Engineer: The target is a transcriptional repressor PaaX-like central Cas2-like domain-containing protein from the Microgenomates group, possibly a single domain of it: MKVILTTLDKNLDWVMVPSRAESYRRLKMGPKADLWDEFWKEYYASSVRDGVEKLLRKGKVEMREVGGVTEVKITNKGRNEVIKLKMGELGIQKLPIWDKKWRMVFFDVDELNKTKRDQLRKWLLKLGLKRMQRSVFVYPYPLEKEIRFLREVLGVPHGVKLVTAELIENDDDLKEIFDL

The starting binder is an antibody Fv: VH: EVQLQESGPSLVKPSQTLSLTCSVTGDLSYVRGVSWIRKFPGNKLEYMGYIKYSGKTFYHPSLKSRISITRDTSKNQHYLQLSSVTTEDTATYYCANRNLVYWGEGTLVTVSA VL: DIVLTQSPATLSVTPGDSVSLSCRASQSVKKFLHWYQQKSHESPRLLIKYASTLMSGIPSRFSGSGSGTDFTLSINSVETEDFGMYFCQQDLADPYTFGGGTKLEIK

Predicted structure:
């Protein structure tokens, strides 16, 4: 399931998956005709089909048949699942020595709907940012990678701003919070 | 409001270990990590080192072989140990928060035979 | 180590005079330069943070300026309560360091 979603997320396009008819065609067409070997070569065809059917029922992929070939594409719900998996695997890298700069994250309430704002707040808090206001968050370490990833998943290339501040006046409480 | 108070012996013999305690009371959110600073006769200040809330420490390179900063989180106490003292370690010792906003009253330690 | 050089070492003035105290860093500390006052038998008191930001409760006759390597603490119309030691301190780089101090004394 995770491998199927992460594979589909890399292409964001229709990807061939094995079917019962496709399994028979593989046996007949020889080694260069197996198009799913590029993506699924380490797995049994039935395991890929079962995983795809489960994801389809959950709304995380969509399916079509073209010329006797089954193809699948990741949905927005499936991409949100990939984000959760990648965010669970990625932690913010803390600098060994703090560079004395603050990173502030702002988001435009007019450019984001309520669902996207709530989701962004949840992820920022999970990453360890301190909330200063409903749409303003602060952190002492670099966040470019994490913010870029969130923009892509939410489809909001301009709705989230990252500012690196050389100084925040009156930041003693922030230093205490972050153990700096 | 938060208070820091240093305590320990005022007289230490050469070659012994100087041991001080910093007790923190009041609103502890103002003092998560602790710094140690000393003032020599002649009004020279030296930043000795710190302990973070996480327990990580930093020691001034000139003291690194002799200094230990520790804490007991259950007692809200922080400890300074400086081994192999000489008369040159005679100073007023202060504890403070890491940002040097809140300071203890200071305690004079004299190193003398 | 970043060396902070304060001048003059002693400044003798009459109450009502305006004074400037200098702190020079051996390399840039940006705005990570802070000023402390220490009167006899007292702990250091933070006056100014980040070169120019006056702390709450500090009289407005105190001001700070500078960035990089050259910093100034100014006292407009010195009062009798202002006599004592003044230290600059940097926290851009470990180890944090203090200047040698300026003694402000009555003439």
């Amino acid at each position: 399931m995770k491998v199927i979603l992460t594979t589909l997320d890399k292409n964001l396009d229709w990807v061939m998956v094995p079917s019962r008819a496709e399994s028979y065609r593989r046996l007949k067409m020889g080694p260069k005709a197996d198009l799913w070997d590029e993506f699924w070569k380490e797995y049994y065809a039935s395991s890929v089909r079962d995983g795809v059917e489960k994801l389809l029922r959950k709304g995380k992929v969509e399916m079509r048949e073209v010329g006797g070939v089954t193809e699948v594409k990741i949905t927005n719900k499936g991409r949100n699942e990939v984000i959760k998996l990648k965010m669970g695997e990625l932690g913010i890298q803390k600098l060994p020595i703090w560079d004395k700069k603050w990173r502030m994250v702002f988001f435009d309430v007019d450019e984001l709907n309520k669902t996207k704002r709530d989701q962004l707040r949840k992820w920022l808090l999970k990453l360890g940012l301190k909330r200063m206001q409903r749409s303003v968050f602060v952190y002492p370490y670099p966040l470019e990678k994490e913010i870029r990833f969130l923009r892509e998943v939410l489809g909001v290339p301009h709705g989230v701003k990252l500012v690196t501040a050389e100084l925040i006046e009156n930041d003693d409480d922030l230093k205490e919070i972050f153990d700096l | 409001e938060v208070q820091l108070q240093e305590s320990g012996p005022s007289l230490v013999k050469p070659s012994q270990t100087l041991s001080l305690t910093c007790s923190v009371t009041g609103d502890l959110s103002y003092v998560r990590g602790v710094s140690w600073i000393r003032k020599f006769p002649g009004n020279k200040l030296e930043y000795m080192g710190y302990i973070k809330y996480s327990g990580k420490t930093f020691y001034h390179p000139s003291l690194k072989s002799r200094i230990s900063i520790t804490r007991d989180t259950s007692k809200n106490q922080h400890y300074l140990q400086l081994s192999s003292v000489t008369t040159e370690d005679t100073a007023t010792y202060y504890c403070a928060n890491r940002n040097l906003v809140y300071w203890g009253e200071g305690t004079l330690v004299t190193v003398s035979a | 180590d970043i060396v902070l050089t304060q001048s003059p070492a002693t400044l003798s003035v009459t109450p009502g005079d305006s004074v400037s105290l200098s702190c020079r860093a051996s390399q840039s500390v940006k705005k990570f330069l802070h000023w402390y006052q220490q009167k006899s038998h007292e702990s250091p008191r933070l006056l100014i943070k980040y070169a120019s930001t006056l702390m709450s409760g500090i009289p407005s006759r105190f001001s700070g300026s500078g960035s990089g390597t050259d910093f100034t603490l100014s006292i407009n119309s010195v009062e009798t309560e202002d006599f004592g030691m003044y230290f600059c301190q940097q926290d851009l780089a470990d180890p944090y360091t203090f200047g040698g101090g300026t003694k402000l004394e009555i003439k």

Where do they meet?

Analyst: The site spans the target's Asp99 to Lys101 loop and a largely acidic stretch from Glu166 to Leu180, where a helix presents Asp172, Lys175 and Glu176. Binder residues carry H: for heavy or L: for light, target residues have no prefix, and numbering is sequential along each chain. Every structure and binding effect here is computed, not measured.

Engineer: What does L:Y50M do in CDR-L2?

Analyst: Predicted affinity is far lower. The tyrosine lies against Leu167 and Asp171 and hydrogen-bonds to Asp171 and Lys175. Methionine gives no reliable binding pose, so blaming the loss of those contacts is an inference. The start remains the working design.

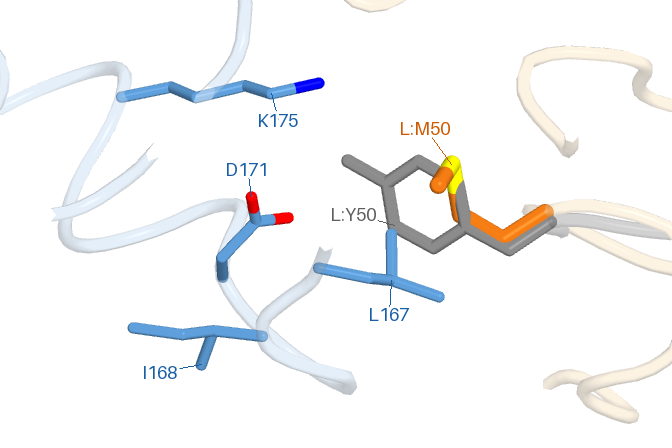
L:Y50M overlaid on the earlier pose, with the old side chain gray, the new one orange, and target Leu167, Ile168, Asp171 and Lys175 blue. Throughout, dashed lines are the polar contacts of just the one model drawn; the discussion ignores those that don't recur across predictions.

Engineer: And H:Y30R together with H:N99F?

Analyst: The pair is predicted to be advantageous and enters the working design. In CDR-H3, H:Asn99 touches only Lys175, whereas phenylalanine spreads across Asp172, Lys175 and Glu176. In CDR-H1, H:Tyr30 grazes Glu176 and arginine finds no lasting partner. Covering the helix plausibly helps, but neither substitution is tested alone, and hydrogen bonds shift elsewhere too.

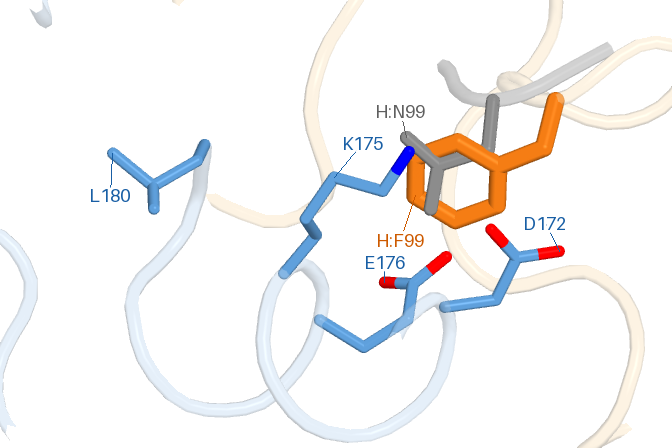
H:N99F with target Asp172, Lys175, Glu176 and Leu180.

Engineer: What about L:F32H in CDR-L1?

Analyst: It is predicted to be tolerated, but is not kept. Phenylalanine rests on Lys100, which histidine only brushes. A new salt bridge from H:Lys56 to Asp179 may compensate.

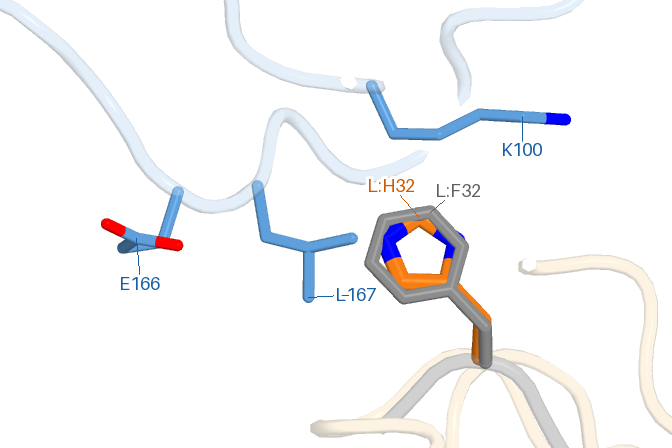
L:F32H with target Lys100, Glu166 and Leu167.

Engineer: Does L:D91S matter in CDR-L3?

Analyst: Predicted affinity is about the same, so aspartate stays. Its starting salt bridge to Lys175 is already absent in the working design, and serine keeps the remaining hydrogen bond, from its backbone to Lys100.

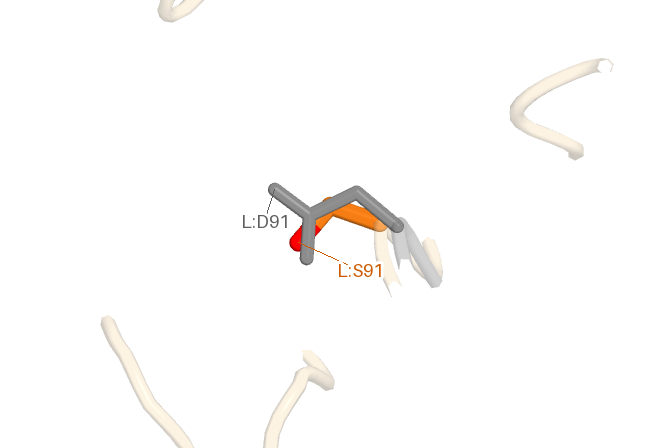
L:D91S, with no target residue near enough to draw.

Engineer: How does H:K52R fare in CDR-H2?

Analyst: Predicted affinity hardly moves, and lysine stays. Both long, positive side chains hydrogen-bond to the Asp179 backbone and lie against Asp179 and Leu180.

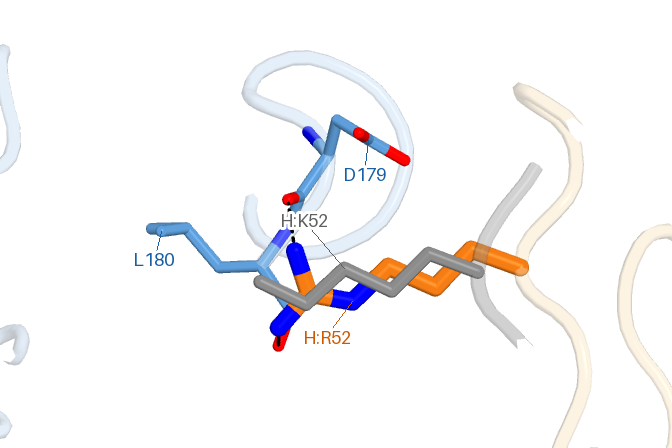
H:K52R with target Asp179 and Leu180.

Engineer: What about L:D91E?

Analyst: Predicted affinity is higher, and the substitution is carried forward. Glutamate keeps the backbone hydrogen bond to Lys100 and adds a salt bridge with Lys175. The charge is unchanged, so the extra methylene probably supplies the needed reach.

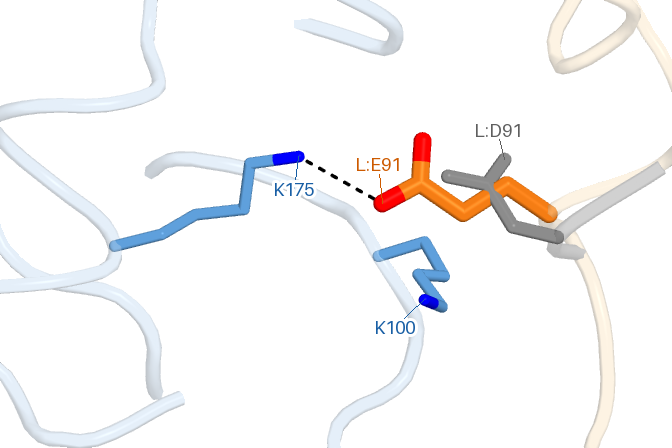
L:D91E with target Lys100 and Lys175.

Engineer: And H:Y53E in CDR-H2?

Analyst: This is predicted to be tolerated, without gain, so tyrosine stays. It only skims Asp179, and glutamate scarcely meets Glu176 or Asp179, perhaps why the added negative charge costs nothing evident.

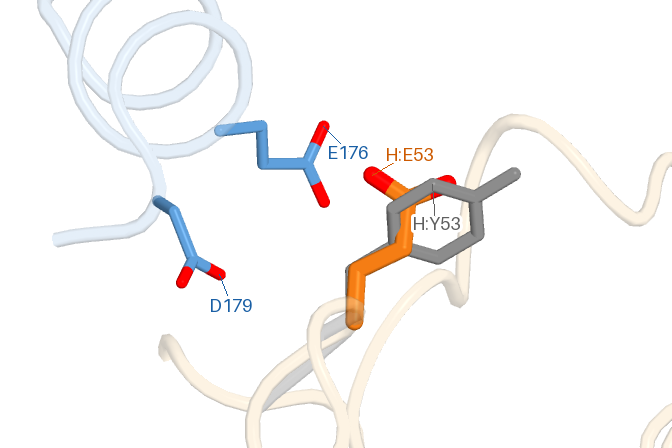
H:Y53E with target Glu176 and Asp179.

Engineer: The next step combines H:S54N and L:F32M. What happens?

Analyst: Predicted affinity is lower, and both are dropped. In CDR-H2, asparagine keeps the backbone hydrogen bond to Asp179 but loses the one from serine's hydroxyl. Methionine keeps phenylalanine's contact with Lys100 but loses Leu167. Other contacts also shift, and neither substitution can be blamed alone.

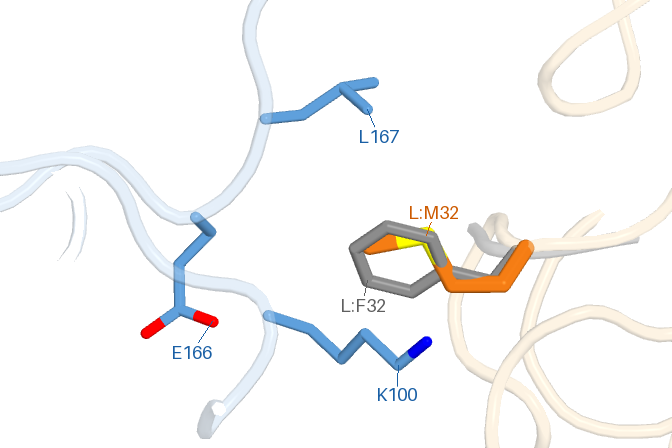
L:F32M with target Lys100, Glu166 and Leu167.

Engineer: What does H:S54Y do by itself?

Analyst: It is predicted to be damaging, so serine stays. Tyrosine leans on Asp179 and keeps the backbone bond, but the side-chain hydrogen bond goes, as with asparagine. A small hydroxyl seems better placed for this carboxylate.

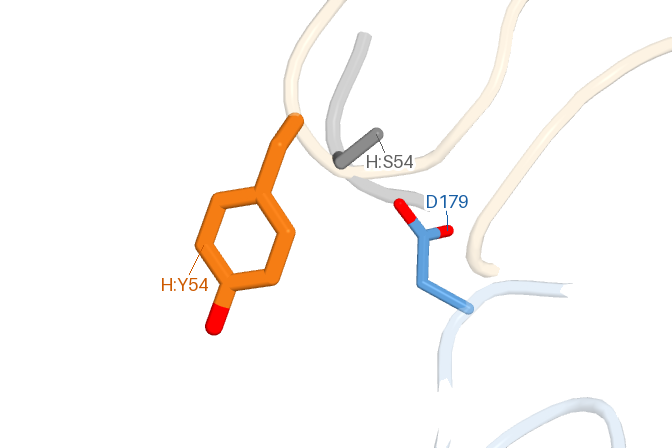
H:S54Y with target Asp179.

Engineer: And L:T53I in CDR-L2?

Analyst: Predicted affinity is essentially unchanged, and threonine stays. Both branched side chains sit against Glu169, and a few contacts lost elsewhere carry no clear cost.

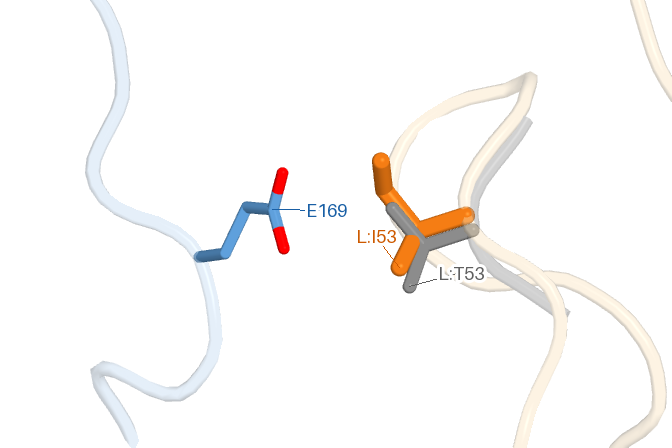
L:T53I with target Glu169.

Engineer: How about H:K52T with L:F32M?

Analyst: This step is predicted to be damaging and is set aside. Threonine still touches Asp179, but hydrogen-bonds to its side chain where lysine reaches its backbone. Methionine only grazes Lys100 and Leu167, which phenylalanine covers. Both unfavorable pairs share L:F32M, which makes it a suspect, but it is never isolated.

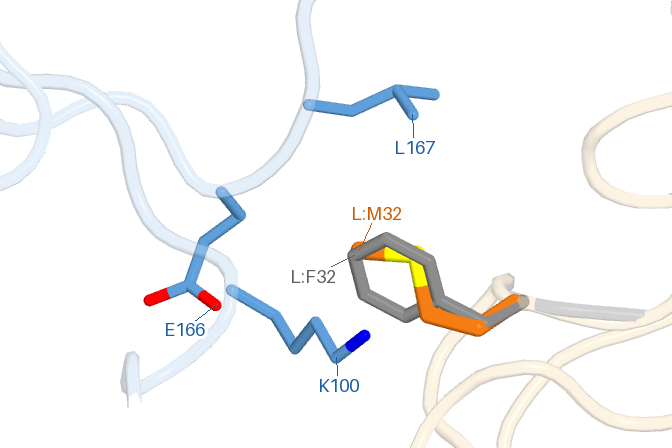
L:F32M with target Lys100, Glu166 and Leu167.

Engineer: What does L:K30R do in CDR-L1?

Analyst: Predicted affinity is higher, so it joins the working design. Lysine forms a salt bridge with Glu166 but sits near the like charge of Lys101. Arginine keeps the bridge, lies along Lys100 and Lys101, and hydrogen-bonds to the backbones of Asp99, Lys100 and Glu166. Its broad guanidinium group probably helps by engaging both target loops at once.

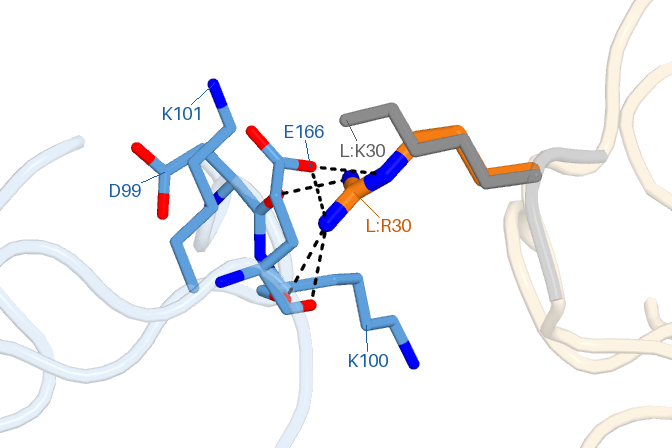
L:K30R with target Asp99, Lys100, Lys101 and Glu166.

Engineer: And H:Y53L?

Analyst: Leucine is predicted to be tolerated, but is not adopted. Tyrosine is at the fringe of Glu176 and Asp179, and leucine merely brushes Asp179, so little is exchanged.

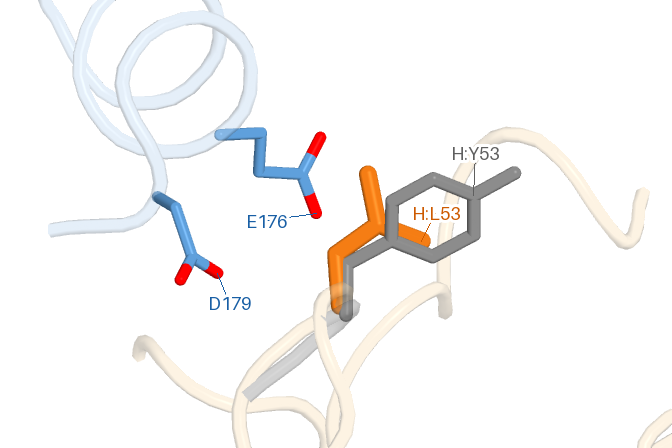
H:Y53L with target Glu176 and Asp179.

Engineer: What about H:G33R in CDR-H1?

Analyst: Predicted affinity stays level, and glycine remains. It has no stable contact, while arginine forms salt bridges with Glu176 and Asp179 and hydrogen-bonds to the backbones of Lys175 and Leu180. However, H:Ser54 loses its side-chain bond to Asp179 and H:Lys52 leaves Leu180, so the new contacts may largely replace existing ones.

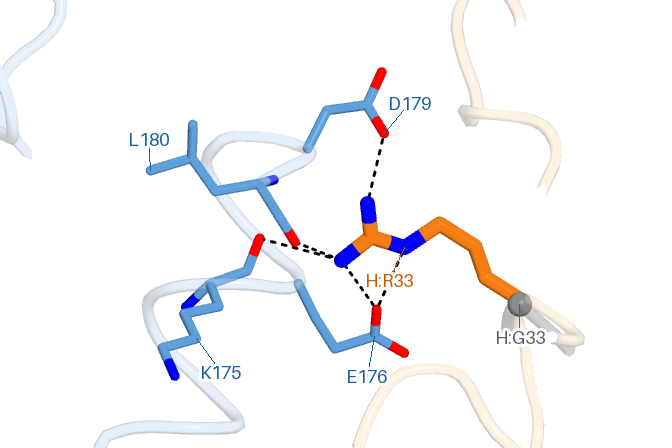
H:G33R with target Lys175, Glu176, Asp179 and Leu180.

Engineer: How does L:F32Y fare?

Analyst: It is predicted to be neutral, so phenylalanine stays. Both rings cover Lys100 and Leu167. Tyrosine adds a hydrogen bond to the Lys100 backbone, and the contacts do not explain why that brings no gain.

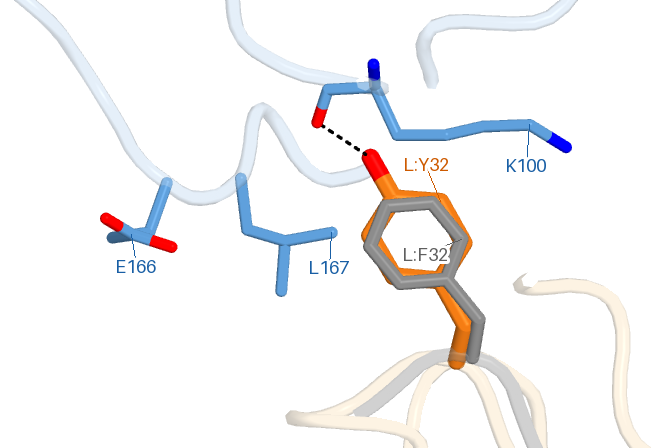
L:F32Y with target Lys100, Glu166 and Leu167.

Engineer: And L:Y50R?

Analyst: Predicted affinity is lower, and tyrosine is retained. Arginine forms a salt bridge with Asp171, but gives up the ring's packing against Leu167, Glu169 and Asp171 and the hydrogen bond to Lys175, whose positive charge it now approaches. Together with methionine's result, this suggests the spot suits a neutral ring bearing a hydroxyl.

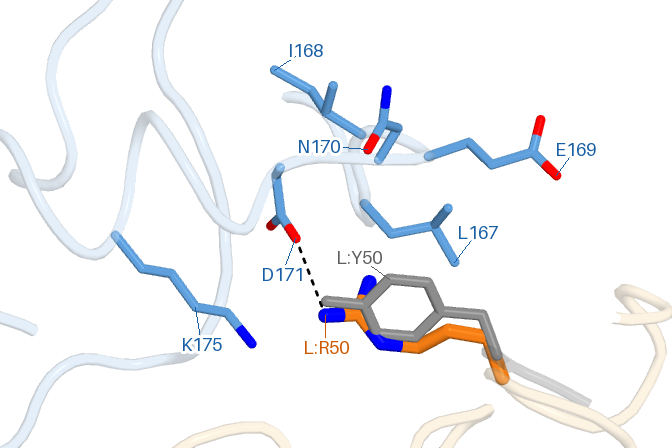
L:Y50R with target Leu167, Ile168, Glu169, Asn170, Asp171 and Lys175.

Engineer: What does H:Y53S do?

Analyst: Predicted affinity is again similar, and it is not kept. Serine hydrogen-bonds to Glu176, which tyrosine hardly reaches, yet like glutamate and leucine it makes little difference at this apparently peripheral position.

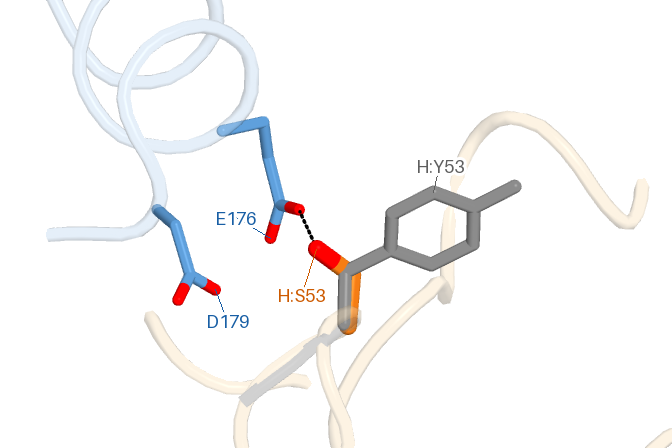
H:Y53S with target Glu176 and Asp179.

Engineer: Which design comes out best overall?

Analyst: The one carrying H:Y30R, H:N99F, L:D91E and L:K30R. Its predicted affinity is far higher than the start's, with moderate confidence in the modelled interface. Its sequence is: VH: EVQLQESGPSLVKPSQTLSLTCSVTGDLSRVRGVSWIRKFPGNKLEYMGYIKYSGKTFYHPSLKSRISITRDTSKNQHYLQLSSVTTEDTATYYCANRFLVYWGEGTLVTVSA VL: DIVLTQSPATLSVTPGDSVSLSCRASQSVRKFLHWYQQKSHESPRLLIKYASTLMSGIPSRFSGSGSGTDFTLSINSVETEDFGMYFCQQELADPYTFGGGTKLEIK

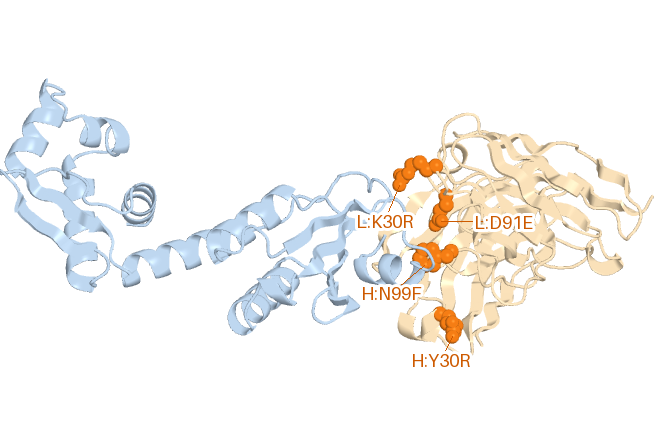
The whole final complex, with the target pale blue, the binder pale orange, and side chains that differ from the start as orange spheres.

Engineer: So what does this target want from a binder?

Analyst: The predictions favor tyrosine at L:50 to link Asp171 and Lys175, glutamate at L:91 to reach Lys175, and arginine at L:30 to join Glu166 to the Lys100 loop. On the heavy chain, they favor a small hydroxyl at H:54 for Asp179 and phenylalanine at H:99 across the helix, although the latter's support comes jointly with H:Y30R. Lysine or arginine suits H:52, a ring suits L:32, and H:53 accepts varied side chains.

They disfavor methionine or arginine at L:50, bulk at H:54 and, less certainly, methionine at L:32. Although the site is acidic, extra positive charge is no general remedy: a new salt bridge is predicted to help when it fits alongside the existing contacts, and may gain nothing when it displaces them.